# Shaping a minibinder against an XRE family regulator

The target is an XRE family transcriptional regulator from Rhodanobacteraceae.

Target sequence: MKRKGIHSAEHRELVSLLFDLRRQADLTQAEAADALGRPQTYVSAVEVGRRGVDLLQIREFCAIYDVSFPEFAEHYEKRLMTATSQERPPRLSTRKRGAAKKVSRSKTAKGTPKGK

Starting minibinder sequence: SEEEMLRYYAGKFTEEDLRNHLEALRKGMEEEKDELSEEEKAYDQLLLEILEQALKEVIARKAAQQ

Predicted structure:
Amino acid sequence: MKRKGIHSAEHRELVSLLFDLRRQADLTQAEAADALGRPQTYVSAVEVGRRGVDLLQIREFCAIYDVSFPEFAEHYEKRLMTATSQERPPRLSTRKRGAAKKVSRSKTAKGTPKGK
Amino acid sequence: SEEEMLRYYAGKFTEEDLRNHLEALRKGMEEEKDELSEEEKAYDQLLLEILEQALKEVIARKAAQQ
């Protein structure tokens, strides 16, 4: 379980965001690790995508990078939506783009929120 | 893809970051070798190769800037 899902685009976007937030906070891996109370090798493993992270670990990162968890979630969802669109057509049930609008709707089967 | 991973790592990580990533990866591969599936071992080996190549590119880039 601890390594399930680490190969996904979802995981790559997650760890990329964590890396970006560390750089924005102007912290080294060692400084971030010290603030977390964890070894520097833990931060390295997370950022390279070898180690999965759970919600509690993500909240710890957010706290040391001075980013609220809602802000983190918003940034992550935006990145994930872009990556998912690149890997799959926006319209899951249609084979062409004649009816597809850009991103604002239709990334799921019919019955999704207001086809926006 | 492996090319996208390589460009990402070489563009995002410093030489120090990459050396630390490689050290941590090698340690984890050794410590967990009896617990990892063959698929997990193959992924770790892929990561190792890509990170090693990224380090070589970062070192070469820095040398060209000096």

Every structure and every verdict on binding here comes from computation, and none has been measured.

## The surface from Phe19 to Arg50

What does Tyr8His + Phe13Arg + Leu25Glu do to the starting design? Binder Tyr8 hydrogen-bonds to target Ser16, while binder Phe13 and Leu25 rest against target Phe19 and Arg50, respectively.

The mutant is predicted to be deleterious, and it has no reliable placement on the target. Putting a charge where aromatic rings met is a plausible cause, though any of the three changes could contribute.

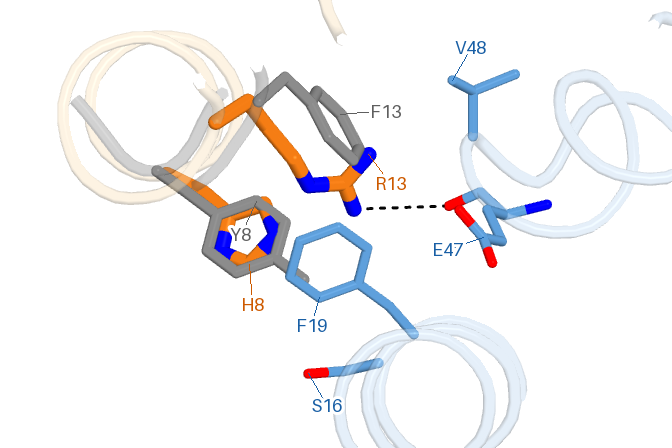
Phe13Arg and Tyr8His near target Ser16, Phe19, Glu47 and Val48, with old side chains gray, new ones orange and target residues blue. These views use one predicted model apiece and draw its polar contacts as dashes; the text goes by what most predictions agree on, which may be fewer bonds.

How does Tyr9Pro + Gly28Asp + Leu51Phe fare? Binder Tyr9 and Leu51 both touch target Val48, and the tyrosine also hydrogen-bonds to its backbone. The backbone of binder Gly28 hydrogen-bonds to target Arg50.

This combination is predicted to destabilize the complex relative to the start. Its binding mode is uncertain, but proline may both disturb helix 1 and forfeit the tyrosine's hydrogen bond.

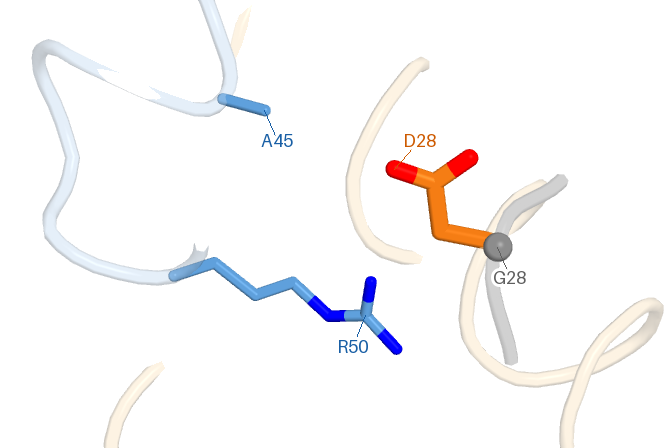
Gly28Asp beside target Ala45 and Arg50.

What follows from Lys12Tyr alone? Binder Lys12 lies along target Phe19 and forms a salt bridge with target Asp20.

The change is predicted to be harmful, and no dependable complex emerges. Lysine offers a hydrocarbon stem to the ring and a positive tip to the acid. Tyrosine could supply the first kind of contact, but the missing charge probably matters.

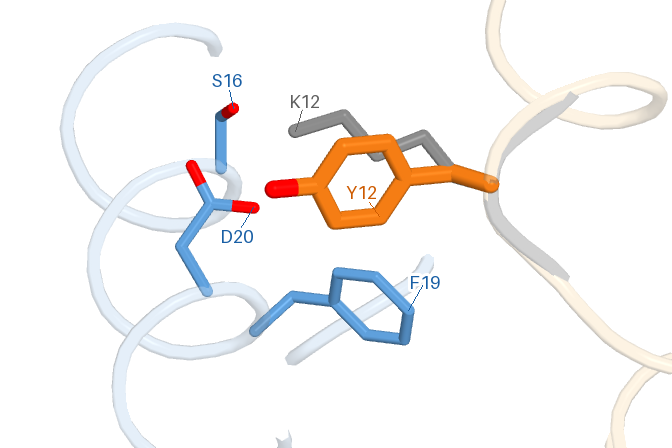
Lys12Tyr laid onto the earlier design's pose, with target Ser16, Phe19 and Asp20.

What is the effect of Asp44Glu? Binder Asp44, in helix 3, makes salt bridges with target Arg3 and Arg50.

It is predicted to be strongly deleterious, leaving the binder without a clear position. Since the charge is unchanged, geometry is the likely issue: an extra methylene may carry the carboxylate past the spot where both arginines can reach it.

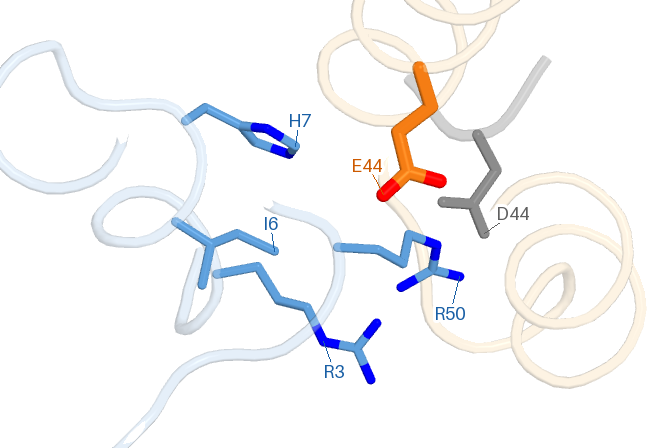
Asp44Glu among target Arg3, Ile6, His7 and Arg50.

How does Tyr9Val + Phe13Trp + Gly28Ala compare with the start? The original binder residues meet target Val48, Phe19 and Arg50, in that order.

The mutant is predicted to destabilize the complex, and its contacts cannot be assigned. Valine lacks the tyrosine's reach and hydroxyl, and tryptophan needs more room than phenylalanine. Either could be responsible, and the alanine's own effect is hidden.

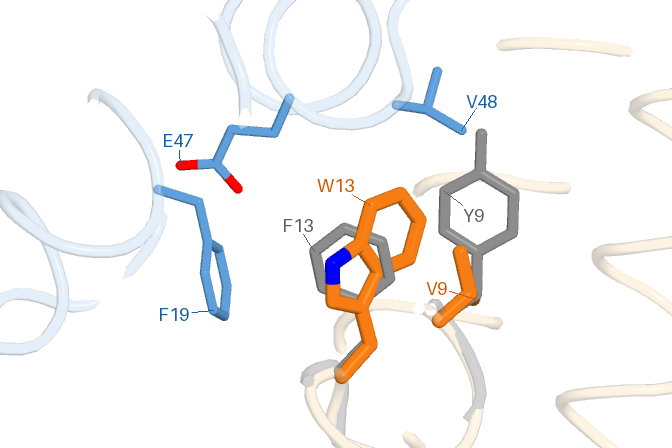
Phe13Trp and Tyr9Val laid onto the earlier design's pose, with target Phe19, Glu47 and Val48.

## The binder's loops and their neighbors

What happens with Leu36Asp? Binder Leu36, in the loop between helices 2 and 3, leans on target Arg3.

The change is predicted to be harmful, with no trustworthy docking arrangement. An acid near arginine looks attractive, but the leucine may be covering the arginine's hydrocarbon stem or supporting the loop, jobs that aspartate does poorly.

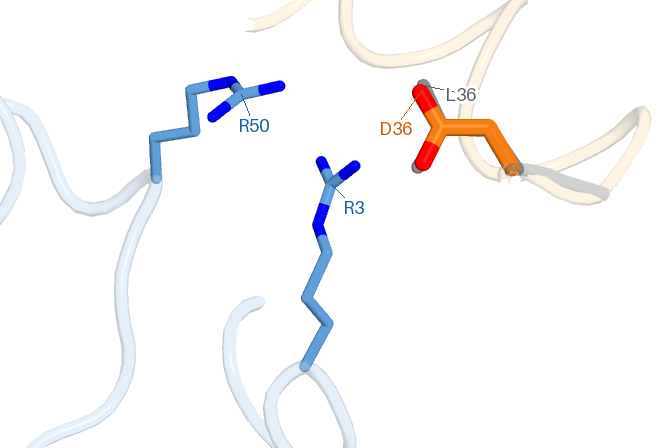
Leu36Asp laid onto the earlier design's pose, with target Arg3 and Arg50.

What should we expect of Phe13Leu + Glu40Lys + Tyr43Trp? Binder Phe13 contacts target Phe19. In helix 3, binder Glu40 touches target Arg3, and binder Tyr43 covers target Ile6 and His7.

The set is predicted to be deleterious, and the modelled interface is unreliable. Repulsion between the new lysine and target Arg3 is one possibility, and poor fit at either aromatic position is another.

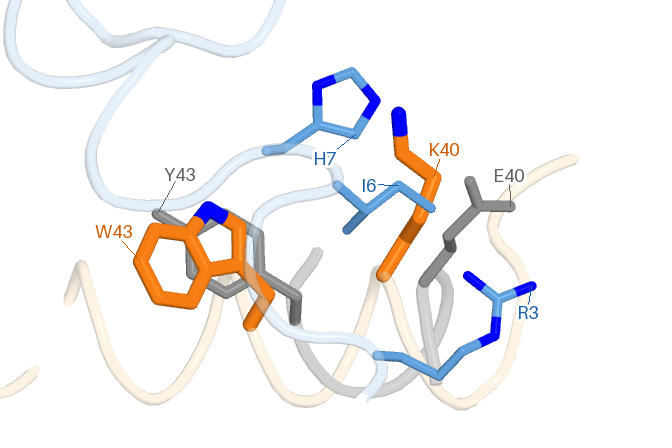
Tyr43Trp and Glu40Lys near target Arg3, Ile6 and His7.

How does Phe13Val behave by itself? Binder Phe13 reaches target Phe19 from the loop after helix 1.

It is predicted to destabilize the complex, and no clear binding mode remains. Valine is hydrophobic but short and branched, which suggests that this position needs the reach and shape of the ring as well as its nonpolar surface.

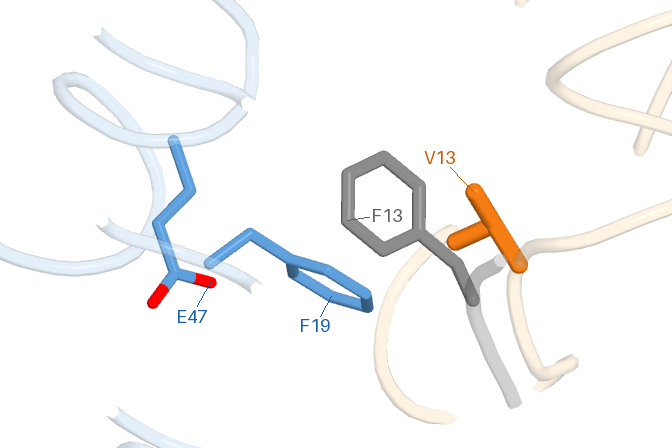
Phe13Val beside target Phe19 and Glu47.

## Helix 2 opposite Gln29, Thr41 and Ser44

What comes of Asp17Gln + Asn20Tyr + Ala24Leu? Binder Asp17 forms a salt bridge with target Arg22, binder Asn20 grazes target Gln29, Gln40 and Ser44, and binder Ala24 sits against target Thr41.

The mutant is predicted to be harmful and cannot be placed with confidence. It removes the charge facing Arg22 and enlarges two side chains, which may hold helix 2 away from the target.

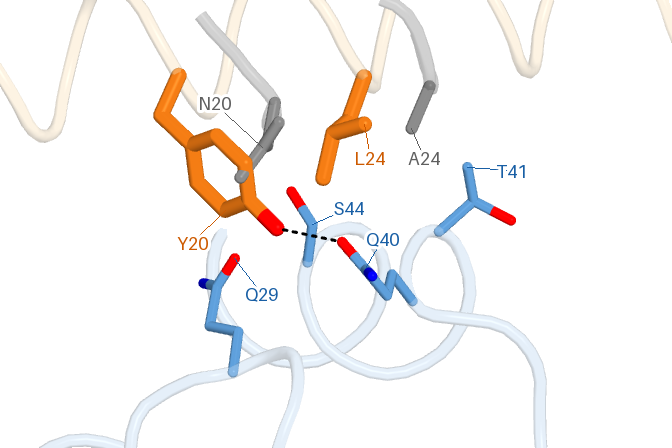
Ala24Leu and Asn20Tyr with target Gln29, Gln40, Thr41 and Ser44.

What does His21Gln do? Binder His21 hydrogen-bonds to the backbone of target Ser44 and nestles against that residue and Val48.

The change is predicted to be deleterious, so the start remains the best design so far. Gln21 keeps the Val48 contact but loses Ser44, the binder shifts, and binder Asp44 gives up its salt bridge to target Arg3. Glutamine's amide may sit too far out for this site.

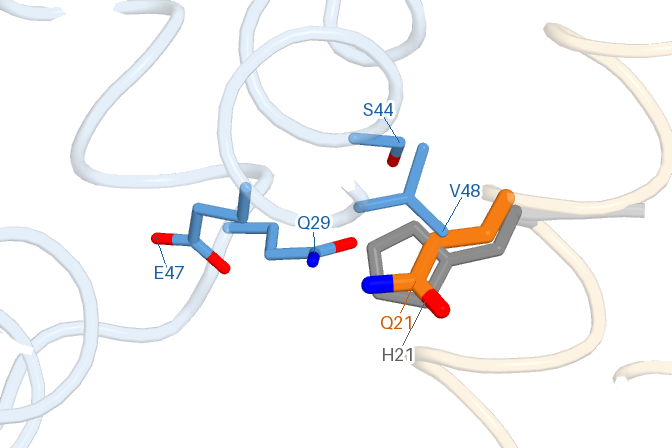
His21Gln among target Gln29, Ser44, Glu47 and Val48.

What does His21Asn do? It replaces the same histidine, with the same ties to target Ser44 and Val48.

This change is predicted to be beneficial, and the mutant becomes the best design so far. Asn21 hydrogen-bonds to target Gln29 and Ser44 while still touching Val48. One methylene shorter than glutamine, asparagine apparently holds its amide at a better distance from these polar partners.

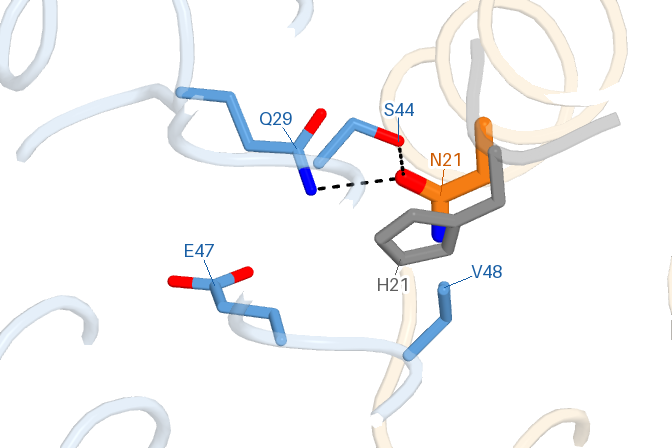
His21Asn among target Gln29, Ser44, Glu47 and Val48.

## Around Phe19, Asp20 and Val48

With Asn21 carried forward, how does Lys12Gly + Gly28Ala + Leu51His fare? Binder Lys12 now hydrogen-bonds to target Ser16 besides engaging Phe19 and Asp20, and it lies near the like charge of target Arg79. Binder Gly28 only brushes target Arg50, and binder Leu51 touches target Val48.

The mutant is predicted to destabilize the complex severely, and its placement is unresolved. Glycine removes all of the lysine's side-chain contacts and may loosen helix 1, although this mutant cannot separate the three changes.

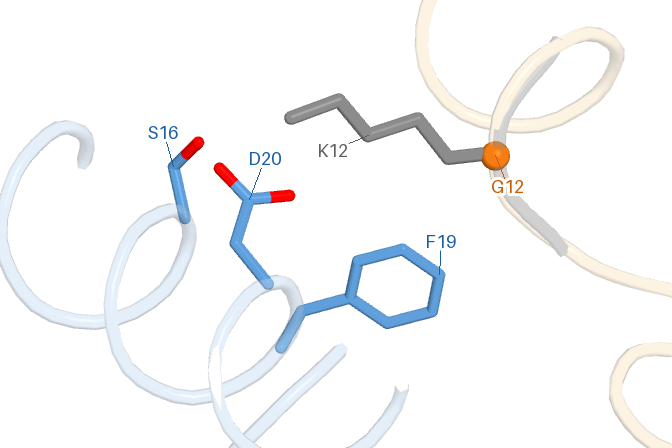
Lys12Gly laid onto the earlier design's pose, with target Ser16, Phe19 and Asp20.

What results from Phe13Leu + Asn21Thr + Leu25Gln? Binder Phe13 fits among target Phe19, Glu47 and Val48. Binder Asn21 hydrogen-bonds to target Gln29 and Ser44, and binder Leu25 rests on target Arg50.

Together they are predicted to be very harmful, with no credible bound arrangement. Threonine probably cannot reproduce the amide's hydrogen bonds, and the other changes reduce nonpolar surface. The blame may be shared.

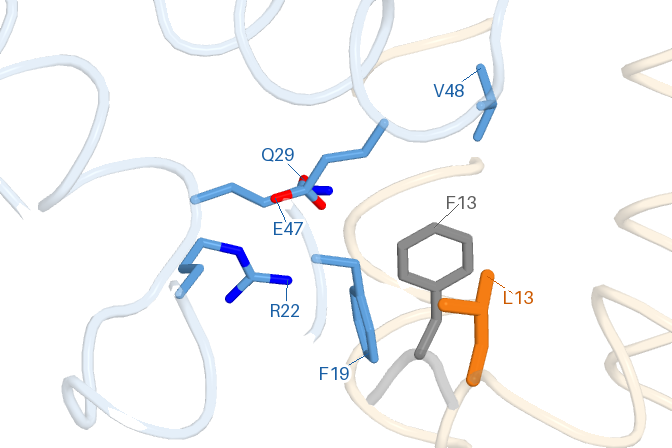
Phe13Leu with target Phe19, Arg22, Gln29, Glu47 and Val48.

What is the effect of Lys12Gly alone? Again, the lysine contacts target Ser16, Phe19 and Asp20, with Arg79 nearby.

It is predicted to be strongly deleterious, and the binder finds no definite position. Any relief from repulsion by Arg79 seems outweighed by the lost salt bridge, packing or helix stability. This change could therefore account for the result of Lys12Gly + Gly28Ala + Leu51His by itself.

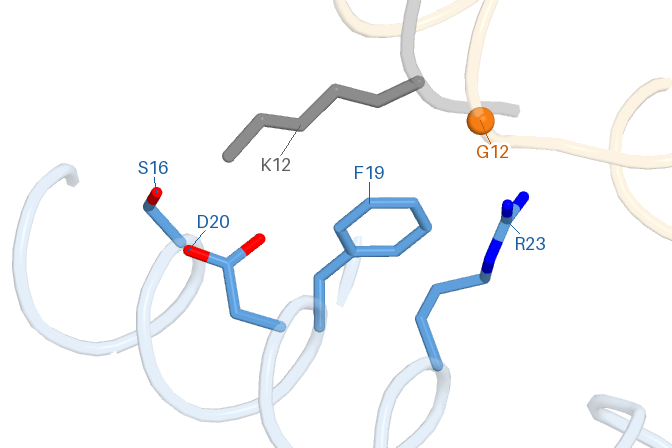
Lys12Gly near target Ser16, Phe19, Asp20 and Arg23.

How does Tyr9Asn + Lys12Gly + Asn21Met turn out? Binder Tyr9 hydrogen-bonds to the backbone of target Val48, binder Lys12 pairs with target Asp20, and binder Asn21 bonds to target Gln29 and Ser44.

The mutant is predicted to be harmful. The binder shifts so that Asn9 touches target Phe19, the Gly12 backbone hydrogen-bonds to target Arg23, and Met21 lies against target Gln29, Ser44, Glu47 and Val48. Among other rearrangements, binder Glu2 gains a salt bridge to target Arg12, and binder Ala24 trades target Thr41 for Ala45. The new contacts apparently fail to repay the polar interactions lost.

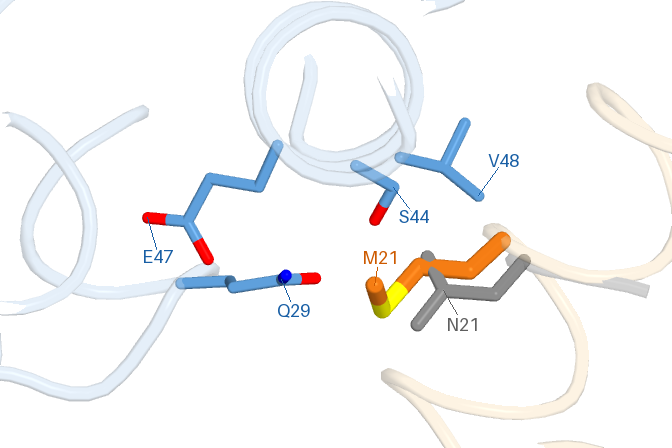
Asn21Met with the old binder laid onto the new pose, near target Gln29, Ser44, Glu47 and Val48.

What comes of Glu2Pro + Gly28Ala + Leu51His? Binder Glu2 has no lasting target contact, binder Gly28 skims target Arg50, and binder Leu51 meets target Val48.

The mutant is predicted to stabilize the complex greatly, and all three changes join Asn21 in the best design so far. Ala28 rests against Arg50, His51 maintains contact with Val48, and Pro2 has no steady partner. Binder Asn20 gains a hydrogen bond to target Gln29, and binder Glu23 and Ala24 reach target Thr41 and Ser44, respectively. Binder Lys12 leaves target Ser16 and Arg79, while binder Phe13 loses target Val48.

Alanine may steady helix 2 while adding a methyl group against the arginine, which would fit the gains along that helix. No change is tested alone, however, so the credit belongs to the set.

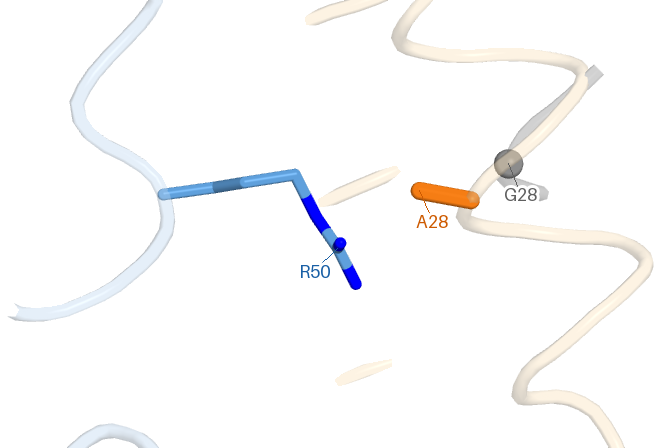
Gly28Ala beside target Arg50.

On this background, what does Lys12Gly + Phe13Trp + His51Phe do? Binder Lys12 engages target Phe19 and Asp20, binder Phe13 touches target Phe19 and Glu47, and binder His51 adjoins target Val48.

The combination is predicted to be strongly deleterious. The Gly12 backbone hydrogen-bonds to target Arg23, Trp13 adds Val48 to its contacts, and Phe51 stays on Val48. Some hydrogen bonds appear elsewhere, but those from binder Tyr9 to target Val48 and from binder Asn20 to target Gln29 disappear. Given its effect alone, Lys12Gly is the leading suspect.

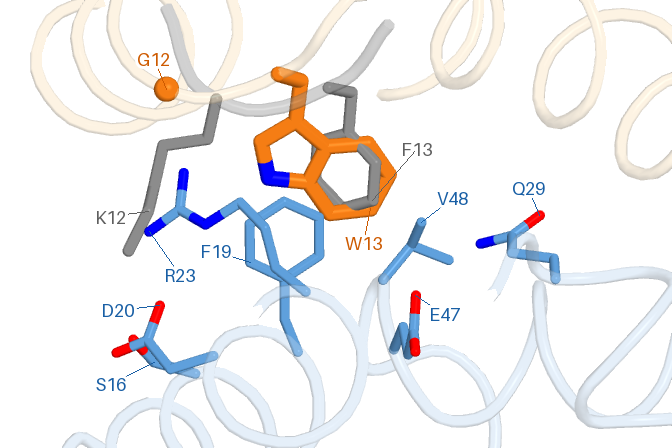
Phe13Trp and Lys12Gly with target residues including Phe19, Asp20, Arg23 and Val48.

## Helix 3 opposite Arg3 and Arg50

How does Leu36Arg + Glu40His + Leu47Ser fare? Binder Leu36 lightly contacts target Arg3 and Arg50, binder Glu40 lies against Arg3, and binder Leu47 spans target Val48 and Arg50.

The mutant is predicted to be very harmful, and its interface is undefined. Adding a positive charge and removing an acid probably suits these arginines poorly, while serine is too small and polar to replace the leucine's packing.

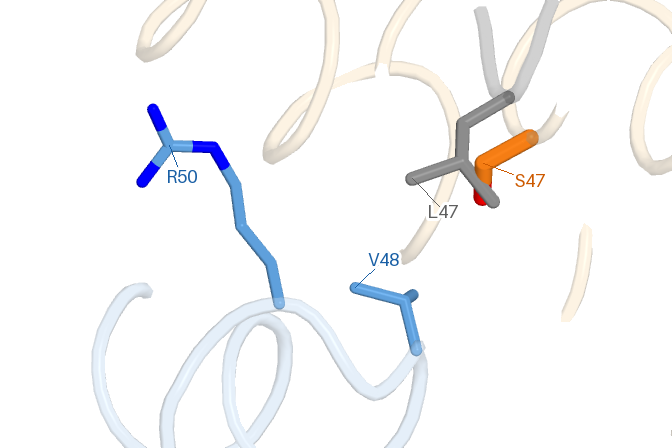
Leu47Ser beside target Val48 and Arg50.

What follows from Asp44Gln? Binder Asp44 still forms salt bridges with target Arg3 and Arg50.

The change is predicted to destabilize the complex sharply, with no reliable docking. Glutamine is both neutral and longer than aspartate. Together with the Asp44Glu result, this suggests that the site needs a short side chain, most likely an acidic one.

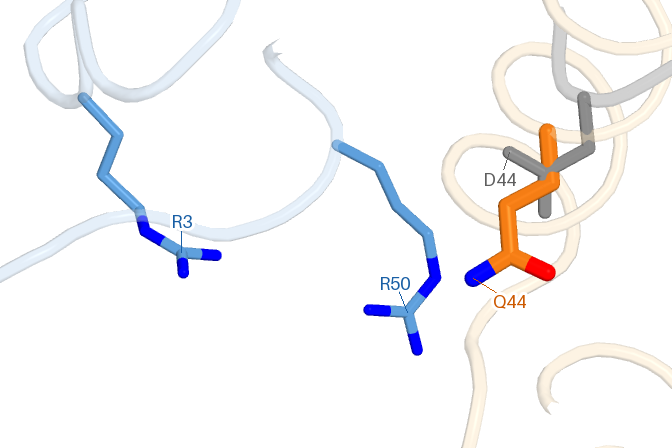
Asp44Gln near target Arg3 and Arg50.

## The whole interface

The best design overall is His21Asn + Glu2Pro + Gly28Ala + Leu51His. These changes are predicted to be strongly beneficial relative to the start, and the interface is modelled with confidence.

Final sequence: SPEEMLRYYAGKFTEEDLRNNLEALRKAMEEEKDELSEEEKAYDQLLLEIHEQALKEVIARKAAQQ

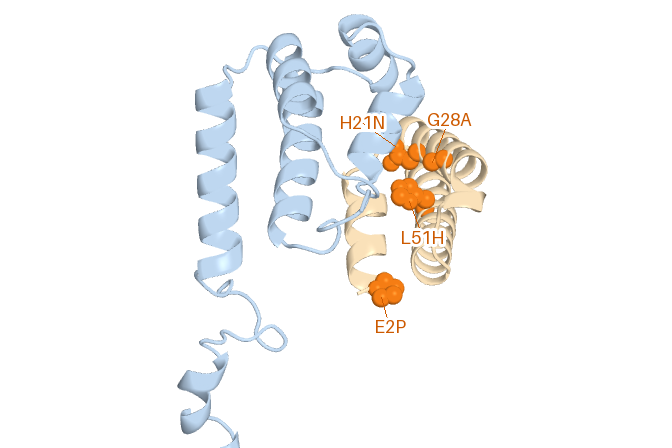
The final complex, with the target pale blue, the binder pale orange and side chains that differ from the start as orange spheres.

The predictions favor a binder that meets this target's charges with side chains of suitable length. The clearest cases are binder Asp44, between target Arg3 and Arg50, and binder Lys12, against target Phe19 and Asp20. Binder Asp17 also pairs with target Arg22, and binder Glu32 with target Arg50 and Arg51, though neither is tested alone.

Along helix 2, the predictions favor compact residues: asparagine at binder positions 20 and 21 to hydrogen-bond with target Gln29, and alanine at 24 and 28 for close packing. Of these, only position 21 is supported by single changes. Around them, the favored binder keeps Phe13 on target Phe19, Tyr9 bonded to the backbone of target Val48, and Tyr43 on target Ile6 and His7, while its Leu25, Leu47 and His51 gather around Val48.

The predictions argue against lengthening Asp44, replacing Lys12 with glycine or tyrosine, shrinking Phe13 to valine, and placing glutamine at 21 or aspartate at 36. Less directly, they also disfavor extra bulk at 20 and 24 and positive charge near target Arg3.